# An antibody Fv against a DUF2325 protein

The surface this antibody covers spans parts of several helices, neighboring strands and connecting loops on its target, a DUF2325 domain-containing protein from Aquificaceae. All structures and binding outcomes here are computed predictions, and none comes from an assay.

Target sequence: MKVVVLGGHDRLKVHVSNIARRYGLQIEFINKETQNNIDSALACADWVLVFTSLVGHNMVKLAKRYAGERCIFCKGHGVCALEREIKKLMDRYEEDHIDT

Starting Fv: VH: QVQLVQSGAEVKKPGASVKVSCKASRYFFTPSSINWMRQAPGQGLEWMGWIAIYNPEPTYADKFQGRVTFTLDTSISTAYMELSRLRSDDTAVYYCARTPSGPSSYDKTKWGQGTLVTVSS VL: DVVMTQSPLSLPVTLGQPASISCRSSQSLSASSEFLFVHWYLQKPGQSPQLLIYLASNRNWGVPDRFSGSGSGTDFTLKISRVEAEDVGVYYCMQSLKASLTFGQGTKLEIK

Here is the predicted structure of the unmutated complex.
């Protein structure tokens, strides 16, 4: 499962890697509007976590355009907020797939 | 399986509003959105927008912005679509549906049975 | 918005024969080399649409293997290897790469 995280300081990168390993996820961290292939990363993600206090209006629009209903608009910042949102997502993902 | 059951057919006059309900057989908070589509008689499908648990605001197709409102009552697993200032060309079958999400997510869509809304003077 | 154009719009087919439906998008529906964000629905008479094929080529649960999908970039095809009476209805392609979500005009499949 691939998750894109929009927003955050560069120092979160190591924590993102640790969370990805802990949950068995692919996580792509995007905190710069000038990064290449943002459109493709958003479209190919299963989920996009948007930390609304940490991203500009143009990034929110881009996320809605390419990820749409897969956007999760998150409050807060930092490692605890990121891990809390990932855990909520993983619990929800498991519940959704037992109906099949 | 999740099943979506919609409210019954309605007949409205021009200028009125209609509110269509869409009840899920299971708890909505499994990570789904509800999309709304419509289909005029003899015509194709038209997307109206969606509402999801994690998005604080619904997303509306531009054509319907300002006339449509999506709401969600999670306590009864029910989504609502309200369309205001009805006119005769709003006569259609209205559908709620779960749509595919993500490239590695194996989500199966399920459509409600449809709700016919007839707008006539 | 991404425009989805289906061909043909009317498809009379002899029972047991193959059928093919084309869908063309106004923009590429590929986000990477792996994924094509086009889906196929069947609306049988008097019913709501049902998903047949997702992400261009994956059959939905319970869909017979006589249905297959393929394509690239902007050109997509749904094939039925042997048409059966239960296949009658209107077929729609839909794109999900970009909001707003958009559908083709529909292809009405009928038995001759």
């Amino acid at each position: 499962m691939k998750v894109v995280v929009l927003g955050g300081h560069d120092r979160l990168k190591v924590h993102v890697s640790n969370i990805a390993r802990r949950y068995g996820l692919q996580i792509e961290f995007i905190n710069k509007e000038t990064q290449n292939n943002i459109d493709s990363a958003l479209a190919c993600a299963d989920w996009v976590l948007v930390f609304t206090s940490l991203v500009g209006h143009n990034m929110v629009k881009l996320a809605k355009r390419y990820a749409g209903e897969r956007c999760i608009f998150c409050k807060g910042h930092g490692v605890c907020a990121l891990e809390r949102e990932i855990k909520k997502l993983m619990d929800r993902y498991e519940e959704d797939h037992i109906d099949t | 399986q999740v099943q979506l059951v919609q409210s019954g057919a309605e007949v409205k006059k021009p200028g009125a509003s209609v509110k269509v309900s869409c009840k899920a057989s299971r708890y909505f908070f499994t990570p789904s959105s509800i999309n709304w589509m419509r289909q005029a008689p003899g015509q194709g499908l038209e997307w109206m927008g969606w509402i999801a648990i994690y998005n604080p605001e619904p997303t509306y197709a531009d054509k319907f912005q300002g006339r449509v409102t999506f709401t969600l009552d999670t306590s009864i697993s029910t989504a609502y679509m309200e369309l205001s200032r009805l006119r005769s060309d709003d006569t259609a079958v209205y559908y709620c549906a779960r749509t595919p999400s993500g490239p590695s997510s194996y989500d199966k869509t399920k459509w409600g049975q449809g709700t016919l809304v007839t707008v006539s003077s | 918005d991404v425009v989805m154009t289906q061909s043909p719009l009317s498809l009379p087919v002899t029972l047991g024969q193959p059928a093919s439906i084309s869908c063309r998008s106004s923009q590429s529906l590929s986000a990477s080399s792996e994924f094509l964000f086009v889906h196929w629905y069947l609306q049988k008479p008097g019913q709501s649409p049902q998903l047949l094929i997702y992400l261009a080529s994956n059959r939905n649960w319970g869909v017979p293997d006589r249905f297959s999908g393929s394509g690239s970039g902007t050109d997509f095809t749904l094939k039925i290897s042997r048409v059966e009476a239960e296949d009658v209805g209107v077929y729609y392609c839909m794109q999900s790469l970009k909001a707003s979500l958009t559908f083709g005009q529909g292809t009405k499949l009928e038995i001759k």

HC and LC mark the binder's heavy and light chains, and residues without either label belong to the target. Numbering is sequential along each chain, not by an antibody scheme. Each mutant is made from, and compared with, the best design so far, called the incumbent.

## LC CDR3 and the target's R65 to R70 stretch

What does LC K98L do to the starting design?

Result: The calculation strongly favors it, and it becomes the incumbent. The lysine rests against Y66 but holds its positive charge near R65, whereas leucine lies against both residues. Relief of charge repulsion, together with added nonpolar contact, is the likely reason. A backbone hydrogen bond to S40 also passes from LC A31 to LC S32.

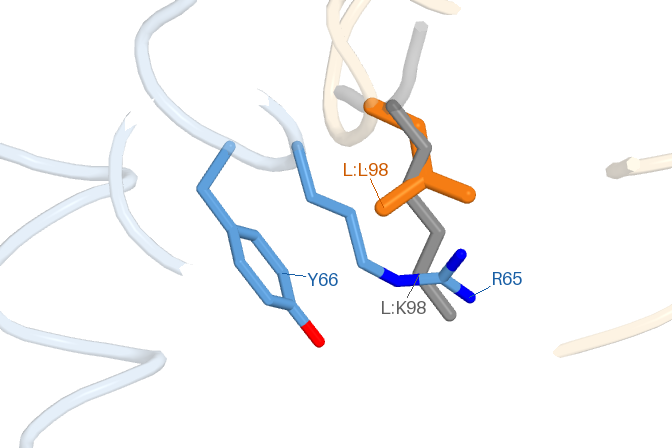
LC K98L beside R65 and Y66, with the old side chain gray, the new one orange and target residues blue. Dashes in these pictures mark polar contacts in a single prediction; the text follows the consensus of the predictions, so the two can differ.

How does HC S101R with LC L98P compare?

Result: This pair is strongly disfavored. HC S101 hydrogen-bonds to E69 and R70, while arginine only grazes the like-charged R70. The proline keeps contact with R65 but loses Y66, and HC T30 no longer lies against D96. Either mutation could be responsible.

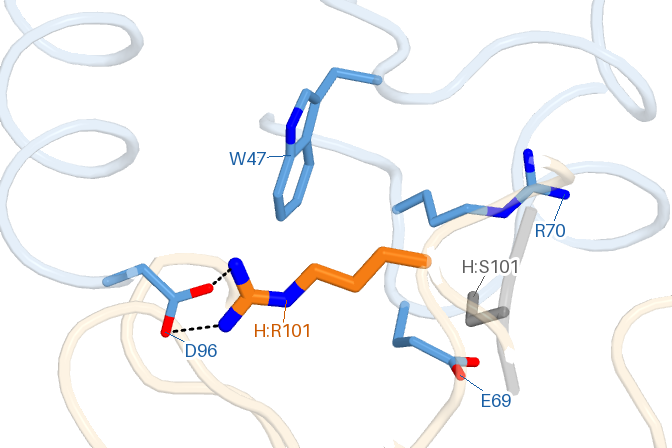
HC S101R with W47, E69, R70 and D96.

What about LC L98Q?

Result: The calculation disfavors it. Glutamine meets R65 and Y66 as leucine does, so the difference may be that a polar amide suits the aromatic ring and the arginine's hydrocarbon stem less well. Elsewhere, HC K108 gains a hydrogen bond to H97 and LC S32 loses its bond to S40.

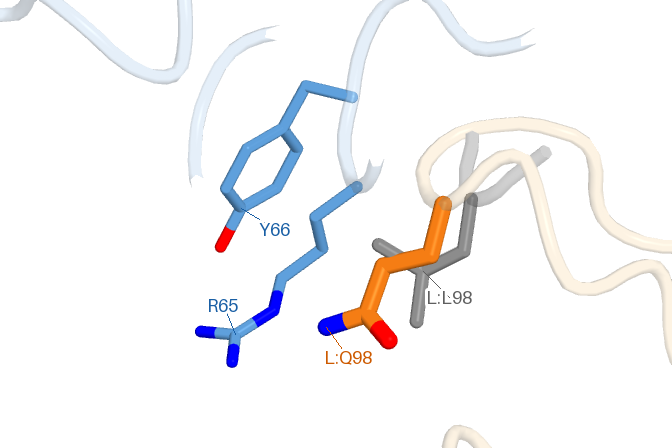
LC L98Q beside R65 and Y66.

## HC CDR3 and the loop around D46

How does HC G102L/D107H fare?

Result: It is strongly disfavored, and no reliable binding arrangement emerges. In the incumbent, HC G102 skims A45, D46 and R70, while HC D107 has no consistent target contact. Leucine might crowd the target, or histidine might reshape the binder's loop, but the effects cannot be separated.

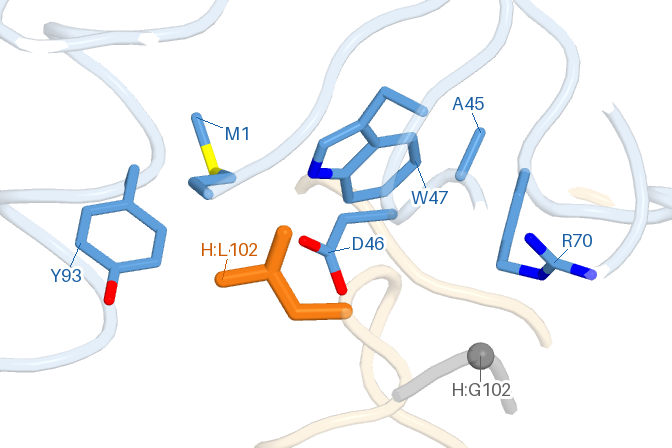
HC G102L overlaid on the incumbent's pose, near A45, D46, W47 and R70.

What follows from combining HC S104Y and LC L97H?

Result: The calculation strongly disfavors the combination and cannot place the Fv with confidence. HC S104 hydrogen-bonds to D46 through both backbone and side chain, and LC L97 leans on Y66. A bulky ring at the first site or a more polar one at the second could disturb these contacts.

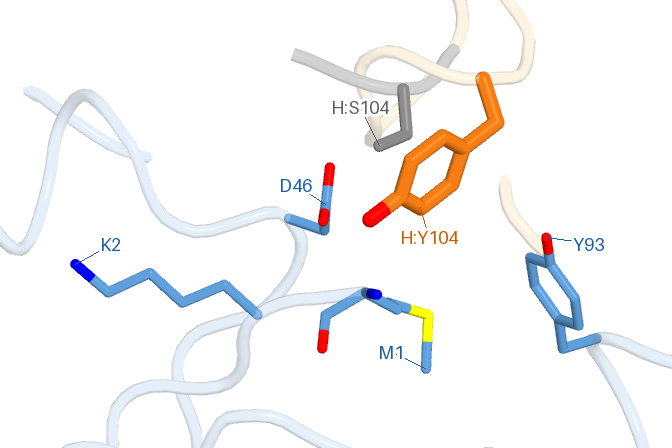
HC S104Y overlaid on the incumbent's pose, with M1, K2, D46 and Y93.

Where does HC G102A stand?

Result: It is disfavored. Alanine makes firmer contact with D46 than glycine does, yet hydrogen bonds from HC S33 to E69 and from HC Y54 to R92 disappear. Even an added methyl group may alter how the heavy chain sits.

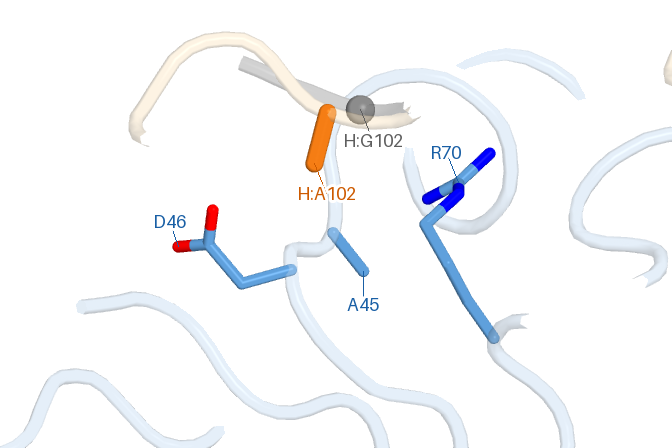
HC G102A beside A45, D46 and R70.

## The CDR1 loops

What is the effect of HC P31I/S33K?

Result: The calculation disfavors this mutant. HC P31 rests on W47 and R92, but isoleucine finds no lasting partner. HC K33 reaches W47 and gives up the serine's hydrogen bond to E69, forming no salt bridge in its place. Either loss may matter.

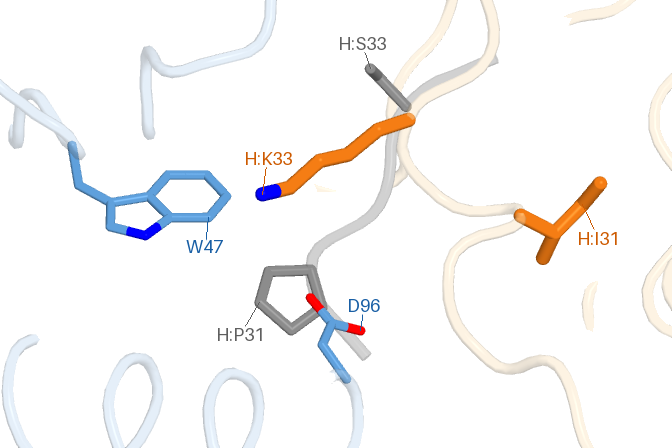
HC P31I/S33K near W47 and D96, with the incumbent overlaid on the mutant's pose.

How does HC P31L with LC S33P fare?

Result: The pair is favored, and both mutations enter the incumbent. Leucine keeps the old proline's contacts with W47 and R92, extends to L89 and Y93, and hydrogen-bonds through its backbone to D96. HC F29 and HC T30 form new interactions with the same helix, although the bonds from HC Y54 to R92 and from LC S32 to S40 are lost. LC position 33 has no consistent target contact before or after. Better filling of the hydrophobic patch is a plausible explanation, but neither mutation is tested alone.

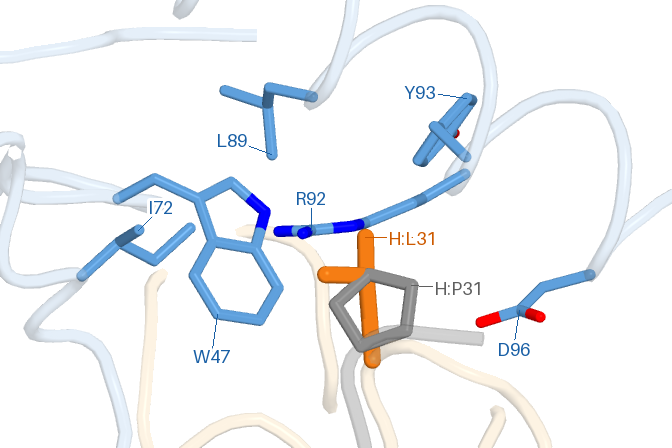
HC P31L among W47, I72, L89, R92, Y93 and D96.

What happens with LC F35Y?

Result: The calculation favors it, so the tyrosine is carried forward. Both rings lie against C44, and the added hydroxyl has no evident partner. The only other change is that HC Y54 stops pressing against E69, so the contacts do not explain the gain.

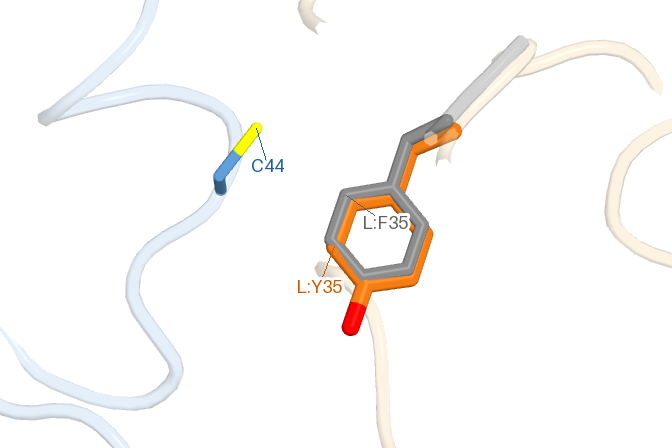
LC F35Y beside C44.

How does HC L31F compare?

Result: Phenylalanine is strongly disfavored. It retains W47, L89, R92 and the backbone bond to D96, but loses Y93. Hydrogen bonds from HC S33 to E69 and from HC S101 to R70 also go. The larger, rigid ring probably fits this patch less well and unsettles nearby polar contacts.

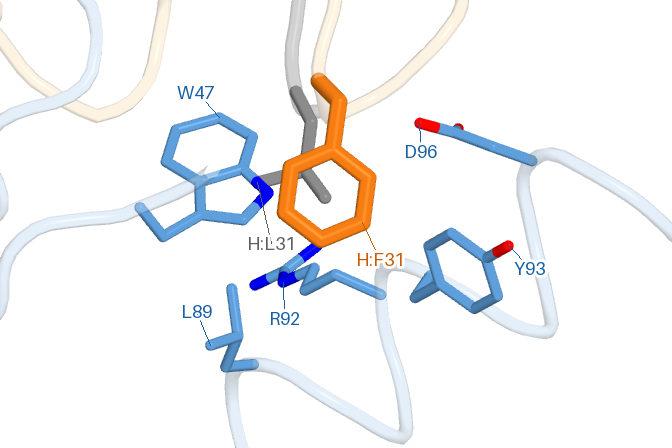
HC L31F among W47, L89, R92, Y93 and D96.

What does LC S32N do?

Result: The calculation disfavors it. Serine and asparagine alike only brush S40 and C44, so local contacts offer little explanation. The effect may be indirect: HC S33 loses its hydrogen bond to E69, though HC S104 gains a backbone bond to D46.

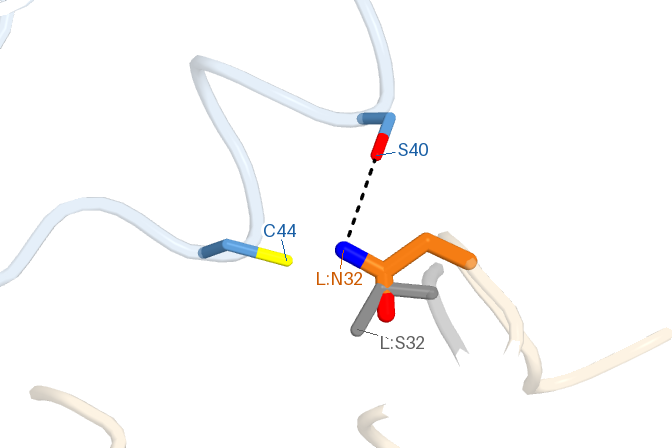
LC S32N near S40 and C44.

## The surfaces around R65 and C44

What comes of LC A99G?

Result: This mutation is strongly disfavored. Glycine preserves alanine's backbone-to-backbone hydrogen bond with R65, but HC S101 loses its bonds to E69 and R70, and LC F37 leaves C44. Glycine's flexibility may loosen a loop that helps position both chains.

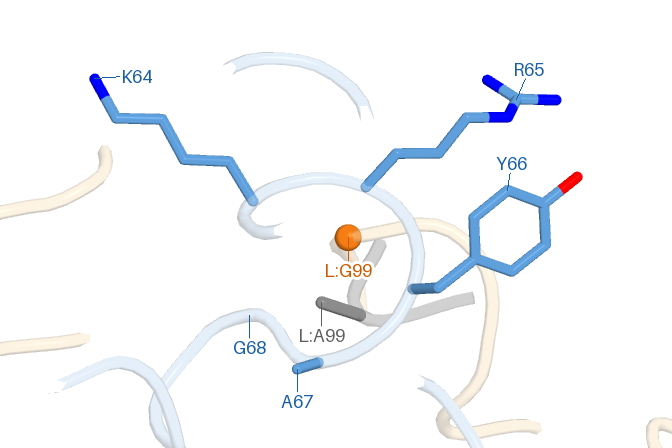
LC A99G beside K64, R65, Y66, A67 and G68.

How does HC S104A with LC Y35N fare?

Result: The calculation strongly disfavors it and yields no dependable model of the complex. Alanine lacks the hydroxyl that bonds to D46, and asparagine lacks the ring that covers C44. How much each loss contributes is unknown.

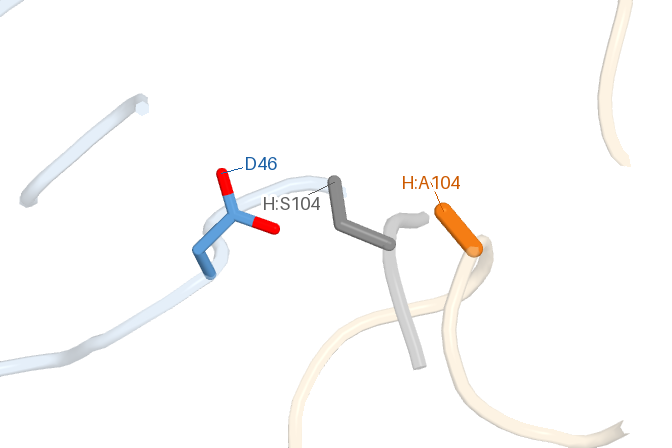
HC S104A beside D46.

What about HC Y27K together with LC L98D?

Result: The combination is disfavored. Aspartate forms a salt bridge with R65, and LC Q27 adds a hydrogen bond to it, but leucine's contact with Y66 is gone. The lysine also gives up the tyrosine's contact with D99. The new charge pair apparently cannot offset the combined losses.

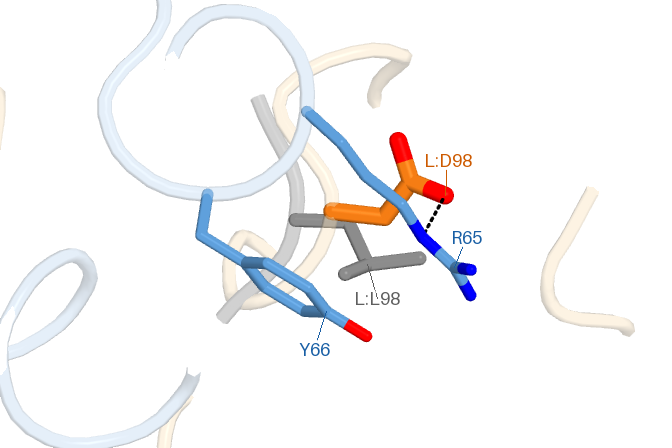
LC L98D beside R65 and Y66.

Where does HC P103E stand?

Result: It is strongly disfavored by the calculation. Proline nestles against C44, A45 and D46, whereas glutamate only skims C44 and D46. The Fv shifts, losing interactions with D96 and E69. Reduced loop rigidity and a negative charge beside D46 are both plausible causes.

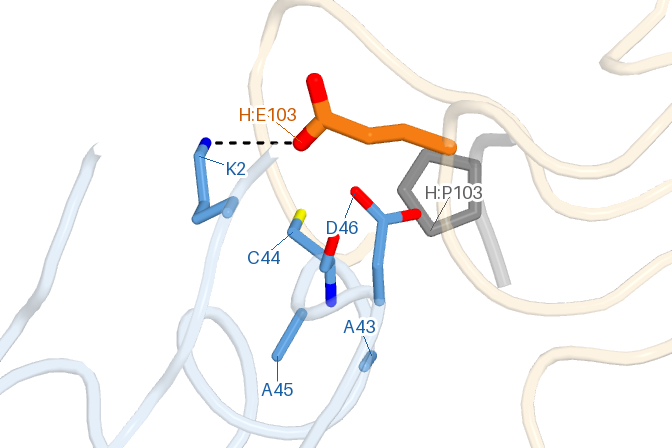
HC P103E with K2, A43, C44, A45 and D46.

What is the effect of LC F37M?

Result: Methionine is disfavored. Phenylalanine covers A43 and C44, while its replacement just reaches A43, and HC P103 loses contact with A45. A broad ring seems to suit this surface better than a flexible chain.

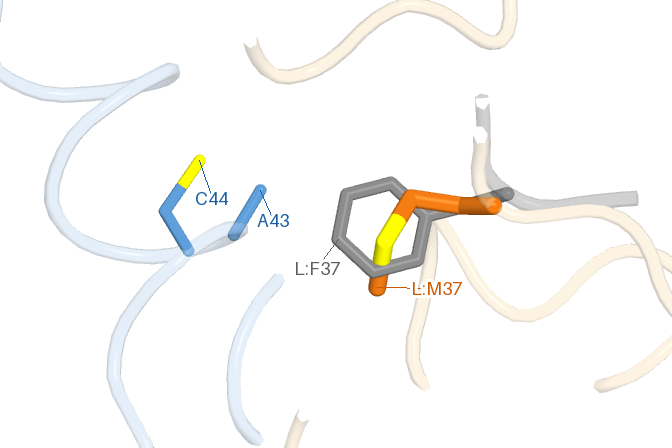
LC F37M beside A43 and C44.

## The whole interface

The best design overall carries HC P31L and LC S33P/F35Y/K98L. The calculation strongly favors it over the start and predicts its interface with confidence.

Final Fv: VH: QVQLVQSGAEVKKPGASVKVSCKASRYFFTLSSINWMRQAPGQGLEWMGWIAIYNPEPTYADKFQGRVTFTLDTSISTAYMELSRLRSDDTAVYYCARTPSGPSSYDKTKWGQGTLVTVSS VL: DVVMTQSPLSLPVTLGQPASISCRSSQSLSASPEYLFVHWYLQKPGQSPQLLIYLASNRNWGVPDRFSGSGSGTDFTLKISRVEAEDVGVYYCMQSLLASLTFGQGTKLEIK

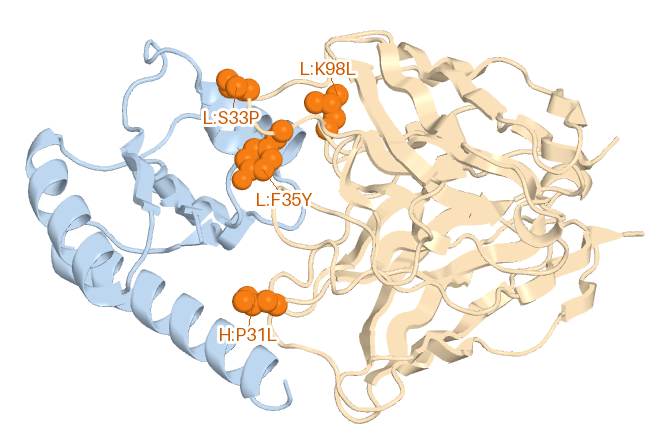
The final complex, with the target pale blue, the binder pale orange and side chains that differ from the start as orange spheres.

The predictions favor hydrophobic side chains matched in shape to each patch. These are leucine at LC 98 against R65 and Y66, leucine at HC 31 among W47, L89, R92 and Y93, and aromatic rings over A43 and C44, with tyrosine at LC 35 and phenylalanine at LC 37.

Near D46, E69 and R70, they favor small residues. HC G102 and HC P103 lie along the target's loop, while LC A99 bonds to the backbone of nearby R65. Serines at HC 33, 101 and 104 supply hydrogen bonds, although each is changed only alongside another mutation.

On these predictions, a binder should avoid lysine or glutamine at LC 98, phenylalanine at HC 31, asparagine at LC 32, glycine at LC 99, and added bulk or negative charge at the tip of HC CDR3. A new contact, even a salt bridge, has to be weighed against the contacts lost with it.